# Interface edits in a minibinder against a YkgJ family protein

The target is a YkgJ family cysteine cluster protein from Spirochaetales, possibly a single domain of it.

Target sequence: METEFYRNGLRFSCVRCSRCCRHEPGYVFLSMDDLKEIARFLGLDISETVDRYCRDVHINGFRRLSLKEKPNFDCIFWENGGCSIYRARPIQCRTYPFWEEYLGDEETWRSLELSCPGVNKGRLYTFEEIEELRRIRREHPPIVL

Starting 78-residue minibinder: QRYELSERQREAVESLKRVLRRRFGLDDDELADVEEELHRRGPRPPRAVVAALRRRGRRRKLRAFARHFGVDLARVLR

Predicted complex (target, then binder):
Amino acid sequence: METEFYRNGLRFSCVRCSRCCRHEPGYVFLSMDDLKEIARFLGLDISETVDRYCRDVHINGFRRLSLKEKPNFDCIFWENGGCSIYRARPIQCRTYPFWEEYLGDEETWRSLELSCPGVNKGRLYTFEEIEELRRIRREHPPIVL
Amino acid sequence: QRYELSERQREAVESLKRVLRRRFGLDDDELADVEEELHRRGPRPPRAVVAALRRRGRRRKLRAFARHFGVDLARVLR
């Protein structure tokens, strides 16, 4: 714990560069809480939200619910120069870049600077804040279908 | 024309290469291919790694990489 490379915190701020929302095939896996919050934000019931904005994805032996993509691989919610549901972003998007995959070692964390200009810039996230973001993601896993 | 990486991004490429070597066993030729793809297409690590490993037929490394980072191999280079 105290030996984690991020024990003194890490800096990050989203500069809304949109690289995580655009042009790369990817998944935005949804927890049940994410689906409920998106539905609430859009004023739709769960079924309508799934039908219009979600797709089933089979990956790594699991079927999961993900947001749809446009034909150019932009996220379905990338509209008019921004995320149209930014205030209701899924846990995956809201916890980025503080994911287990990137926090396992310092070199993996540093490599994120290649594609995300906000990594190692902006406000300091304390060790405790980072651990809370990891806990939130761990405790609200993607929907498995 | 080639994408020019900032100094900050060039340092990040070195970190990426160390991770790829340590975790996935990429050799010097594979790492050079990854770096070339980053210069050709911009700073998109999943695309660059998949392109480099697919070109060289490195199925096991490719699957290990995709599994670890949740990359959709069928769609990354469509």
């Amino acid at each position: 714990m105290e030996t984690e490379f991020y024990r003194n915190g890490l800096r990050f701020s989203c500069v809304r560069c949109s690289r995580c929302c655009r042009h790369e095939p990817g998944y935005v896996f949804l927890s049940m809480d994410d689906l409920k919050e998106i539905a609430r934000f859009l004023g739709l019931d769960i079924s309508e939200t799934v039908d219009r904005y979600c797709r089933d994805v089979h990956i790594n032996g699991f079927r999961r619910l993900s947001l749809k993509e446009k034909p150019n691989f932009d996220c379905i919610f990338w509209e008019n120069g921004g995320c149209s549901i930014y205030r209701a972003r899924p846990i995956q998007c809201r916890t980025y870049p503080f994911w287990e995959e990137y926090l396992g070692d310092e070199e993996t964390w540093r490599s994120l600077e290649l594609s995300c200009p906000g990594v190692n810039k902006g406000r300091l996230y304390t060790f405790e804040e980072i651990e809370e973001l990891r806990r939130i993601r761990r405790e609200h896993p993607p929907i498995v279908l | 024309q080639r994408y020019e990486l900032s100094e900050r991004q060039r340092e990040a490429v070195e970190s990426l290469k160390r991770v790829l070597r340590r975790r996935f066993g990429l050799d010097d030729d594979e790492l050079a291919d990854v770096e070339e793809e980053l210069h050709r297409r911009g700073p998109r690590p999943p695309r660059a790694v998949v392109a480099a490993l697919r070109r060289r037929g490195r199925r096991r490394k490719l699957r290990a990489f995709a599994r670890h980072f949740g990359v959709d191999l069928a769609r990354v280079l469509r």

The site includes a largely helical surface, where the target's Leu114 lies near the acidic Asp105, Glu107 and Glu113, and loops bearing Glu24, Pro25, Tyr27 and Phe73. All structures and binding outcomes here are computed predictions, not measurements. Each mutant is compared with the parent sequence, the best design up to that point.

## 1. V19F + R75L

If V19F + R75L is made, binding is predicted to be poorer. In binder helix 1, Phe19 keeps valine's contacts and reaches target Asp105, which loses its salt bridge to binder Arg23. In helix 5, Leu75 retains target Pro25 but gives up Phe73 and the salt bridge to Glu69. Either edit could be responsible.

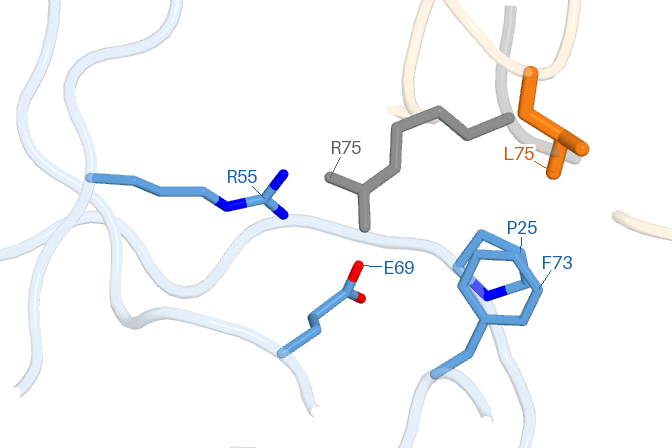
R75L beside target Pro25, Arg55, Glu69 and Phe73, with the old side chain gray, the new one orange and target residues blue. Throughout, dashed lines are the polar contacts of just the one model drawn; only those that persist from model to model count as bonds in the text.

## 2. S15K + G70K

For the S15K + G70K mutant, predicted binding deteriorates sharply. Binder Ser15 in helix 1 originally hydrogen-bonds to target Glu107 and lies against Arg110 and Ser111, while binder loop residue Gly70 only grazes target Tyr27. The mutant cannot be placed reliably, so crowding or repulsion from a lysine near target Arg110 remains conjecture.

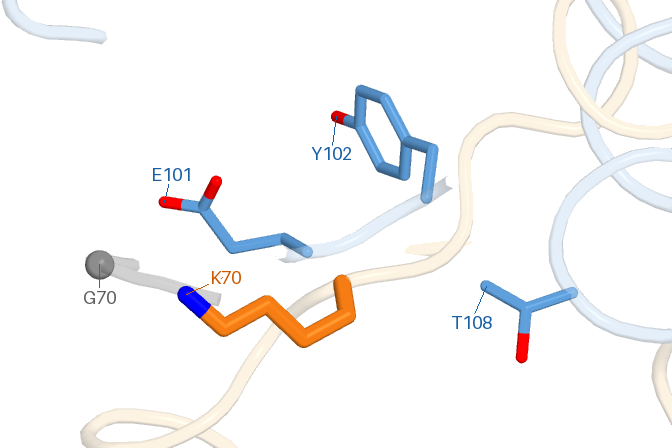
G70K, laid onto the earlier design's pose, with target Glu101, Tyr102 and Thr108.

## 3. G70Q

Grafting G70Q onto the parent sequence improves its predicted grip on the target. Where glycine offers no side chain, the glutamine amide reaches from the binder loop to hydrogen-bond with target Glu101. This apparently outweighs the lost hydrogen bond between binder Asp72 and target Tyr27. G70Q is carried forward.

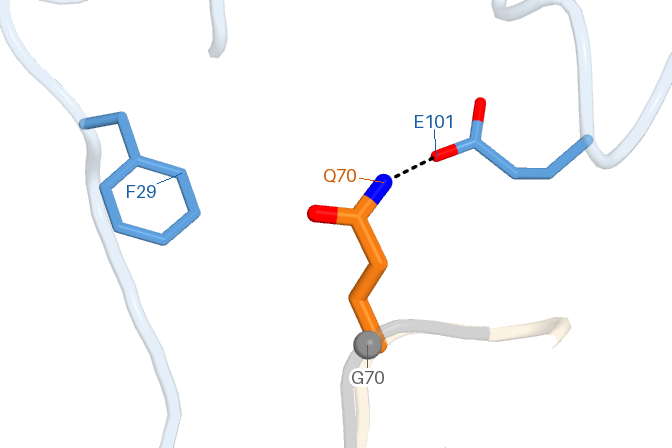
G70Q with target Phe29 and Glu101.

## 4. V76D

In the V76D mutant, the modelled bond with the target is weaker than in the parent sequence. Val76 in binder helix 5 rests on target Pro25, whereas aspartate leaves that ring and only brushes Phe73. Binder Arg78 also loses target Phe73. A carboxylate probably suits this nonpolar patch poorly, despite contacts gained by binder Gln70 and Asp72.

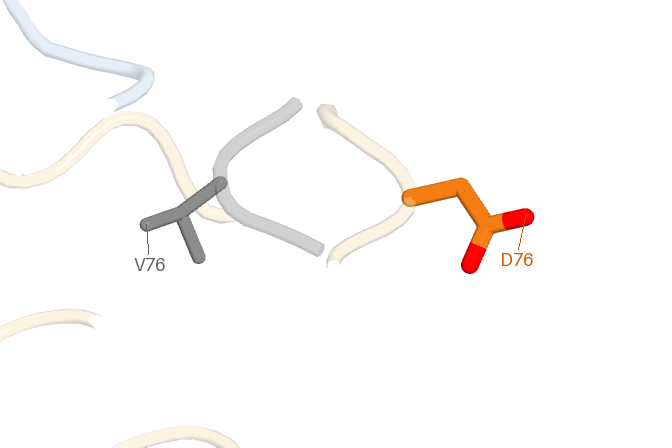
V76D, with the old binder laid onto the new pose and no target residue close enough to draw.

## 5. R44H + R67E

With R44H + R67E, the binder is predicted to perform like the parent sequence, which is retained. In a binder loop, His44 trades arginine's hydrogen bond to the target Arg22 backbone for one to target Glu24. In helix 4, Glu67 gives up a hydrogen bond to target Asn60. Binder Asp72 gains a salt bridge to target Arg55, so gains and losses may cancel.

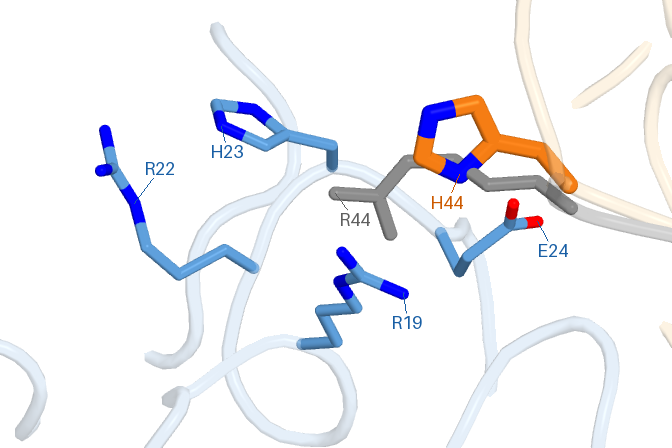
R44H with target Arg19, Arg22, His23 and Glu24.

## 6. R44S + V76A

If R44S + V76A is made, binding is expected to be better. Binder Ser44 hydrogen-bonds to target Glu24, where arginine lay against His23 and Glu24, and binder Ala76 preserves valine's contact with target Pro25. Binder Pro46 and Arg47 now also meet that proline. Smaller side chains may let the target loop settle closer, although neither edit is isolated. Both are carried forward.

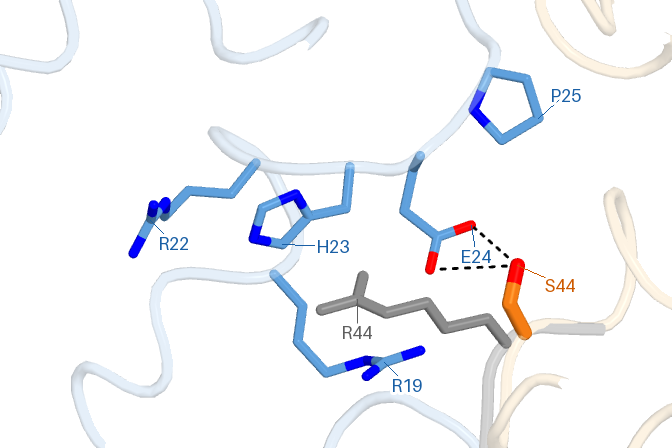
R44S with target Arg19, Arg22, His23, Glu24 and Pro25.

## 7. V19K + L38V

For the V19K + L38V mutant, computed binding deteriorates greatly. In the parent sequence, Val19 sits against target Glu107 and Thr108, and Leu38 of helix 2 meets target Leu114. No dependable arrangement emerges for the mutant. Lysine may fit badly despite the nearby acids, or the shorter valine may weaken hydrophobic packing.

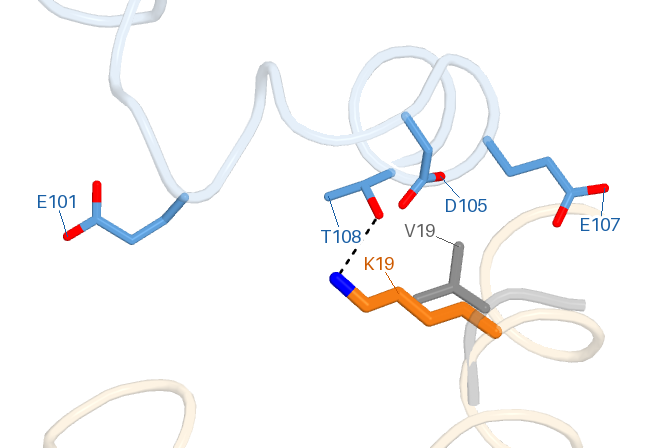
V19K with target Glu101, Asp105, Glu107 and Thr108.

## 8. R8D

Introducing R8D into the parent sequence loosens its predicted grip. Arg8 in binder helix 1 forms a salt bridge with target Glu113 and hydrogen-bonds to the backbone of Pro117 and Val119. Aspartate pairs with target Lys121 instead, but loses those bonds and puts negative charge beside Glu113. Arginine's reach and hydrogen-bond donors appear to matter more than its unfavorable proximity to the lysine.

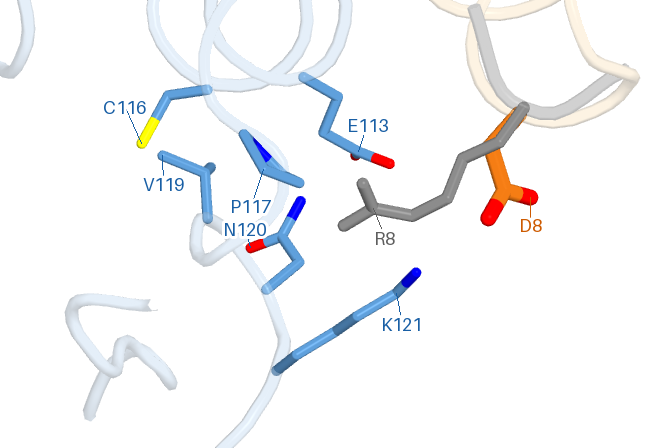
R8D with target Glu113, Pro117, Val119 and Lys121.

## 9. R67K + F69H

In the R67K + F69H mutant, predicted binding is much weaker than in the parent sequence. Both positions lie in binder helix 4. Phe69 lies against target Tyr102 and Thr108, whereas the more polar histidine finds no lasting contact. Lys67 loses the hydrogen bond to target Asn60. Because mutant 5 tolerates that same loss, removal of the phenyl ring is the likelier cause.

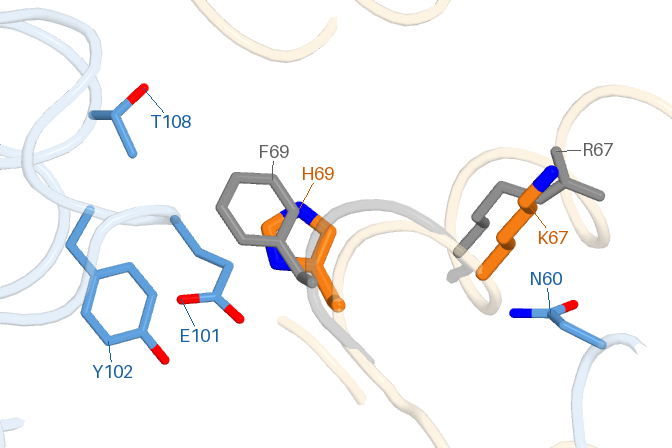
F69H and R67K with target Asn60, Glu101, Tyr102 and Thr108.

## 10. P43G + R75Y

With P43G + R75Y, the binder is predicted to fall far short of the parent sequence. Glycine nearly abandons the contact between binder loop residue Pro43 and target Leu114, and probably makes the loop more flexible. Binder Tyr75 still meets target Pro25 and Phe73 but lacks arginine's hydrogen bonds to the target backbone. Helix 1 contacts also suffer, suggesting a disturbance beyond the edited positions.

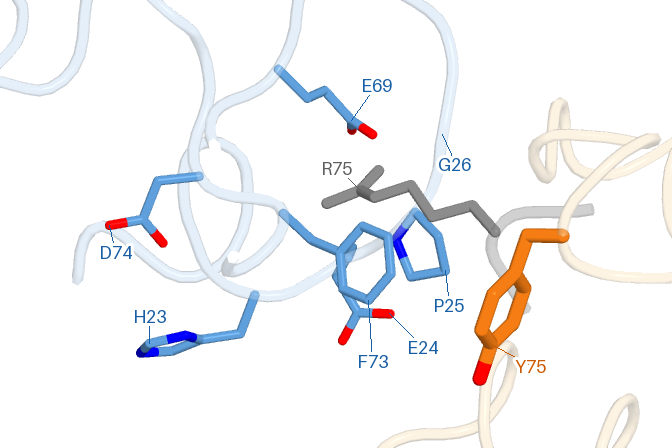
R75Y with target Glu24, Pro25, Gly26, Glu69 and Phe73.

## 11. P46M + R67E

If P46M + R67E is made, modelled binding is better. In binder helix 3, Met46 keeps proline's contact with target Pro25 and adds Glu24, which now hydrogen-bonds to the binder backbone at Met46 and Arg47. Replacing proline frees a backbone NH, plausibly letting the target carboxylate cap the start of this helix. Binder Glu67 largely releases target Asn60, and its contribution is unresolved. Both edits are carried forward.

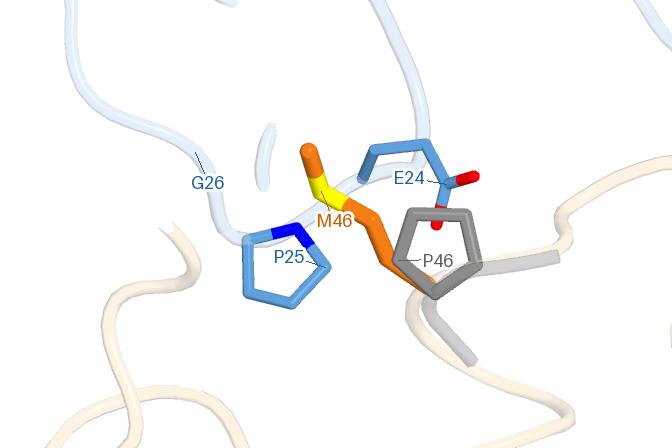
P46M with target Glu24, Pro25 and Gly26.

## 12. A12Y + R22L

For the A12Y + R22L mutant, binding is predicted to deteriorate severely. In helix 1 of the parent sequence, Ala12 nestles among target Ser111, Glu113 and Leu114, and binder Arg22 pairs with target Asp105. The mutant's placement is uncertain, but tyrosine probably overfills the alanine's space, and leucine cannot form a salt bridge.

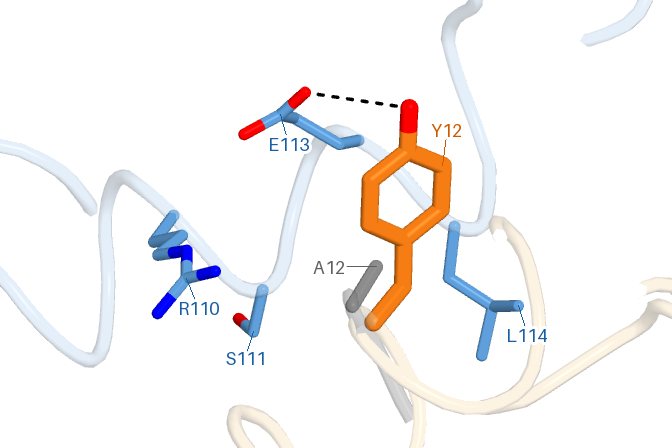
A12Y with target Arg110, Ser111, Glu113 and Leu114.

## 13. R18V + R23Y

Grafting R18V + R23Y onto the parent sequence loosens its computed grip. In binder helix 1, Val18 still touches target Glu107 but forfeits the salt bridge. Binder Tyr23 hydrogen-bonds to target Asp105, which the arginine only skims. That gain may be too little to offset the lost charge pair and reduced contact with target Glu24.

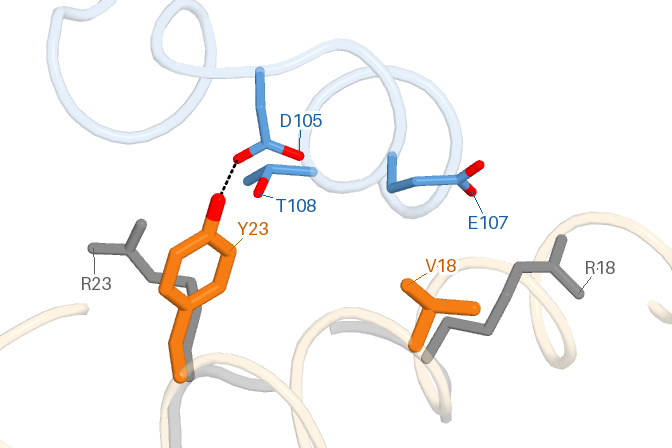
R23Y and R18V with target Asp105, Glu107 and Thr108.

## 14. S15E + L38V

In the S15E + L38V mutant, the predicted bond with the target is weaker than in the parent sequence. Binder Val38 maintains contact with target Leu114. Binder Glu15, however, loses serine's hydrogen bond to target Glu107, whose salt bridge moves from binder Arg18 to binder Arg22. Disruption of this polar network is a plausible cause, though L38V may contribute.

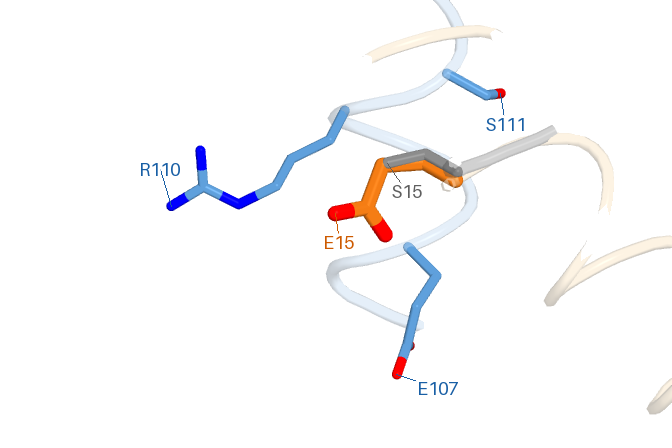
S15E with target Glu107, Arg110 and Ser111.

## 15. S44D + E67N

With S44D + E67N, the binder is expected to underperform the parent sequence by a wide margin. Binder Asp44 loses serine's contact with target Glu24, and that glutamate's hydrogen bonds to the binder Met46 and Arg47 backbone vanish. Repulsion between the carboxylates could explain this. Binder position 67 has little target contact before or after.

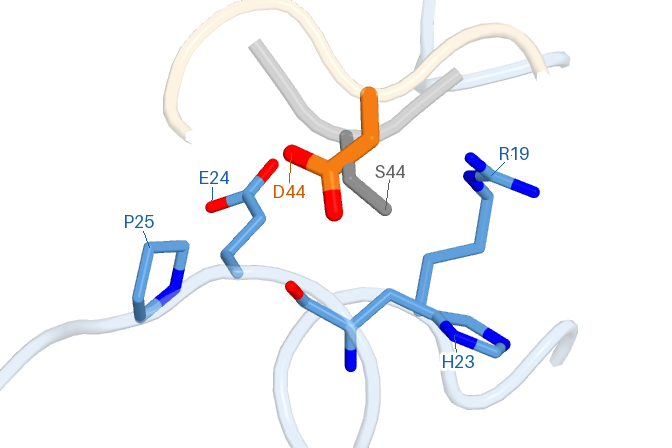
S44D with target Arg19, His23, Glu24 and Pro25.

## 16. M46R

If M46R is made, predicted binding is poorer. Binder Arg46 keeps the backbone hydrogen bond to target Glu24 but loses methionine's contact with Pro25. Binder Arg75 also loses its hold on target Pro25 and Gly26. A free backbone NH therefore seems to be only part of what position 46 supplies, with nonpolar packing also contributing.

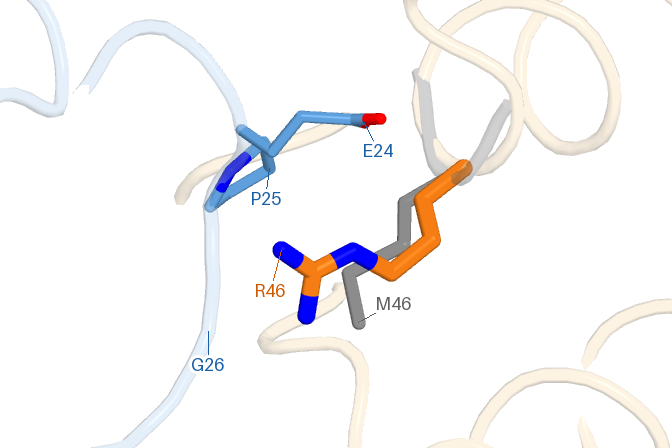
M46R with target Glu24, Pro25 and Gly26.

## 17. R8W + S15R

For the R8W + S15R mutant, modelled binding deteriorates steeply. Binder Trp8 touches target Glu113 but lacks arginine's salt bridge and its hydrogen bonds to the backbone of target Cys116, Pro117 and Val119. Binder Arg15 pairs with Glu113 instead, while losing the hydrogen bond to target Glu107 and approaching the like-charged Arg110. Both edits plausibly carry a cost.

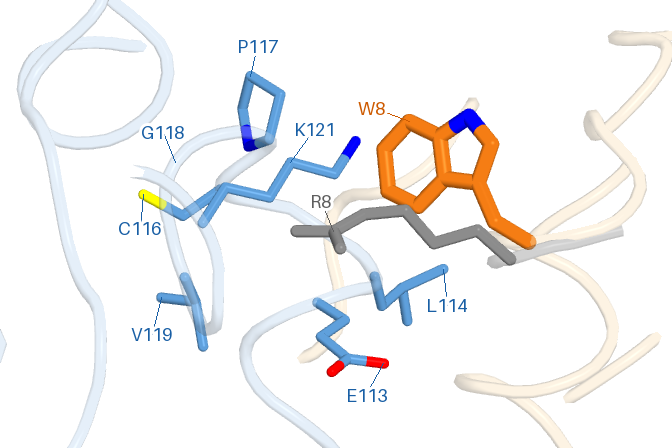
R8W with target Glu113, Cys116, Pro117, Val119 and Lys121.

## 18. V13A + D72L

Adding V13A + D72L to the parent sequence greatly loosens its predicted grip. In binder helix 1, Ala13 scarcely reaches valine's partner, target Leu114. Binder loop residue Asp72 normally touches target Tyr27, pairs with Arg55 and shares a backbone hydrogen bond with Pro25; leucine meets target Tyr102 instead. The binder shifts on the target, perhaps because both anchoring points are weakened.

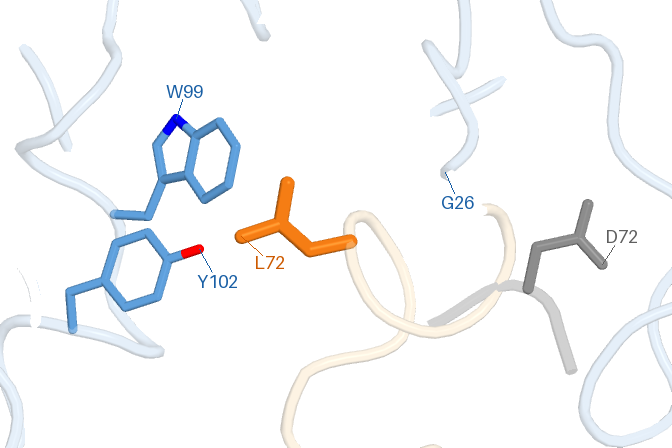
D72L, with the old binder laid onto the new pose, beside target Gly26, Trp99 and Tyr102.

## 19. D72R + R75Y

In the D72R + R75Y mutant, computed binding is weaker than in the parent sequence. Binder Arg72 spreads across target Pro25 to Tyr27 and pairs with Glu69, but now faces Arg55 with a like charge. Binder Tyr75 loses the salt bridge to target Glu69 and the hydrogen bond to the Gly26 backbone. The added contacts apparently fail to compensate.

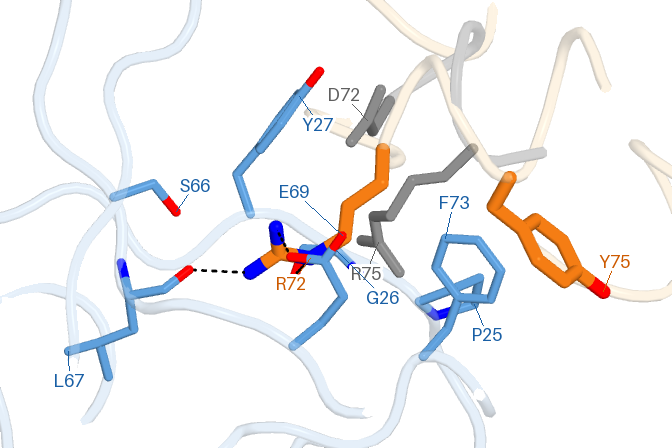
D72R and R75Y with target Pro25, Gly26, Tyr27, Leu67, Glu69 and Phe73.

## What the target wants from a binder

The best design is mutant 11, which carries R44S + P46M + R67E + G70Q + V76A and is predicted to bind far better than the start, with a confidently modelled interface.

Final sequence: QRYELSERQREAVESLKRVLRRRFGLDDDELADVEEELHRRGPSPMRAVVAALRRRGRRRKLRAFAEHFQVDLARALR

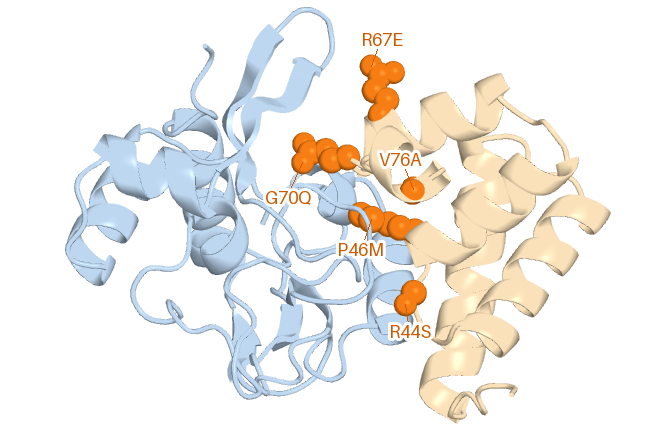
The final complex, with the target pale blue, the binder pale orange and side chains that differ from the start as orange spheres.

On the target's helical surface, the predictions favor retaining the starting chemistry. Binder Arg8, Arg18 and Arg22 complement target Glu113, Glu107 and Asp105, with Arg8 also bonding to the target backbone. Small binder residues Ala12 and Ser15 fit against the helix, while binder Val13, Leu38, Pro43 and Pro45 surround target Leu114. Binder Val19 and Phe69 provide nonpolar contact around target Thr108.

Elsewhere, the predictions favor a small, neutral polar residue at binder position 44, a nonpolar residue with a free backbone NH at 46, and a small nonpolar one at 76, together accommodating target Glu24 and Pro25. They also favor glutamine at binder position 70 for target Glu101, aspartate at 72 for target Arg55, and arginine at 75 for target Glu69 and the Gly26 backbone.

Single edits argue against aspartate at binder positions 8 and 76 and arginine at 46. Paired edits suggest, less certainly, avoiding bulk at 12, long charged side chains at 15, an acid at 44, and replacement of binder Phe69, Asp72 or Arg75.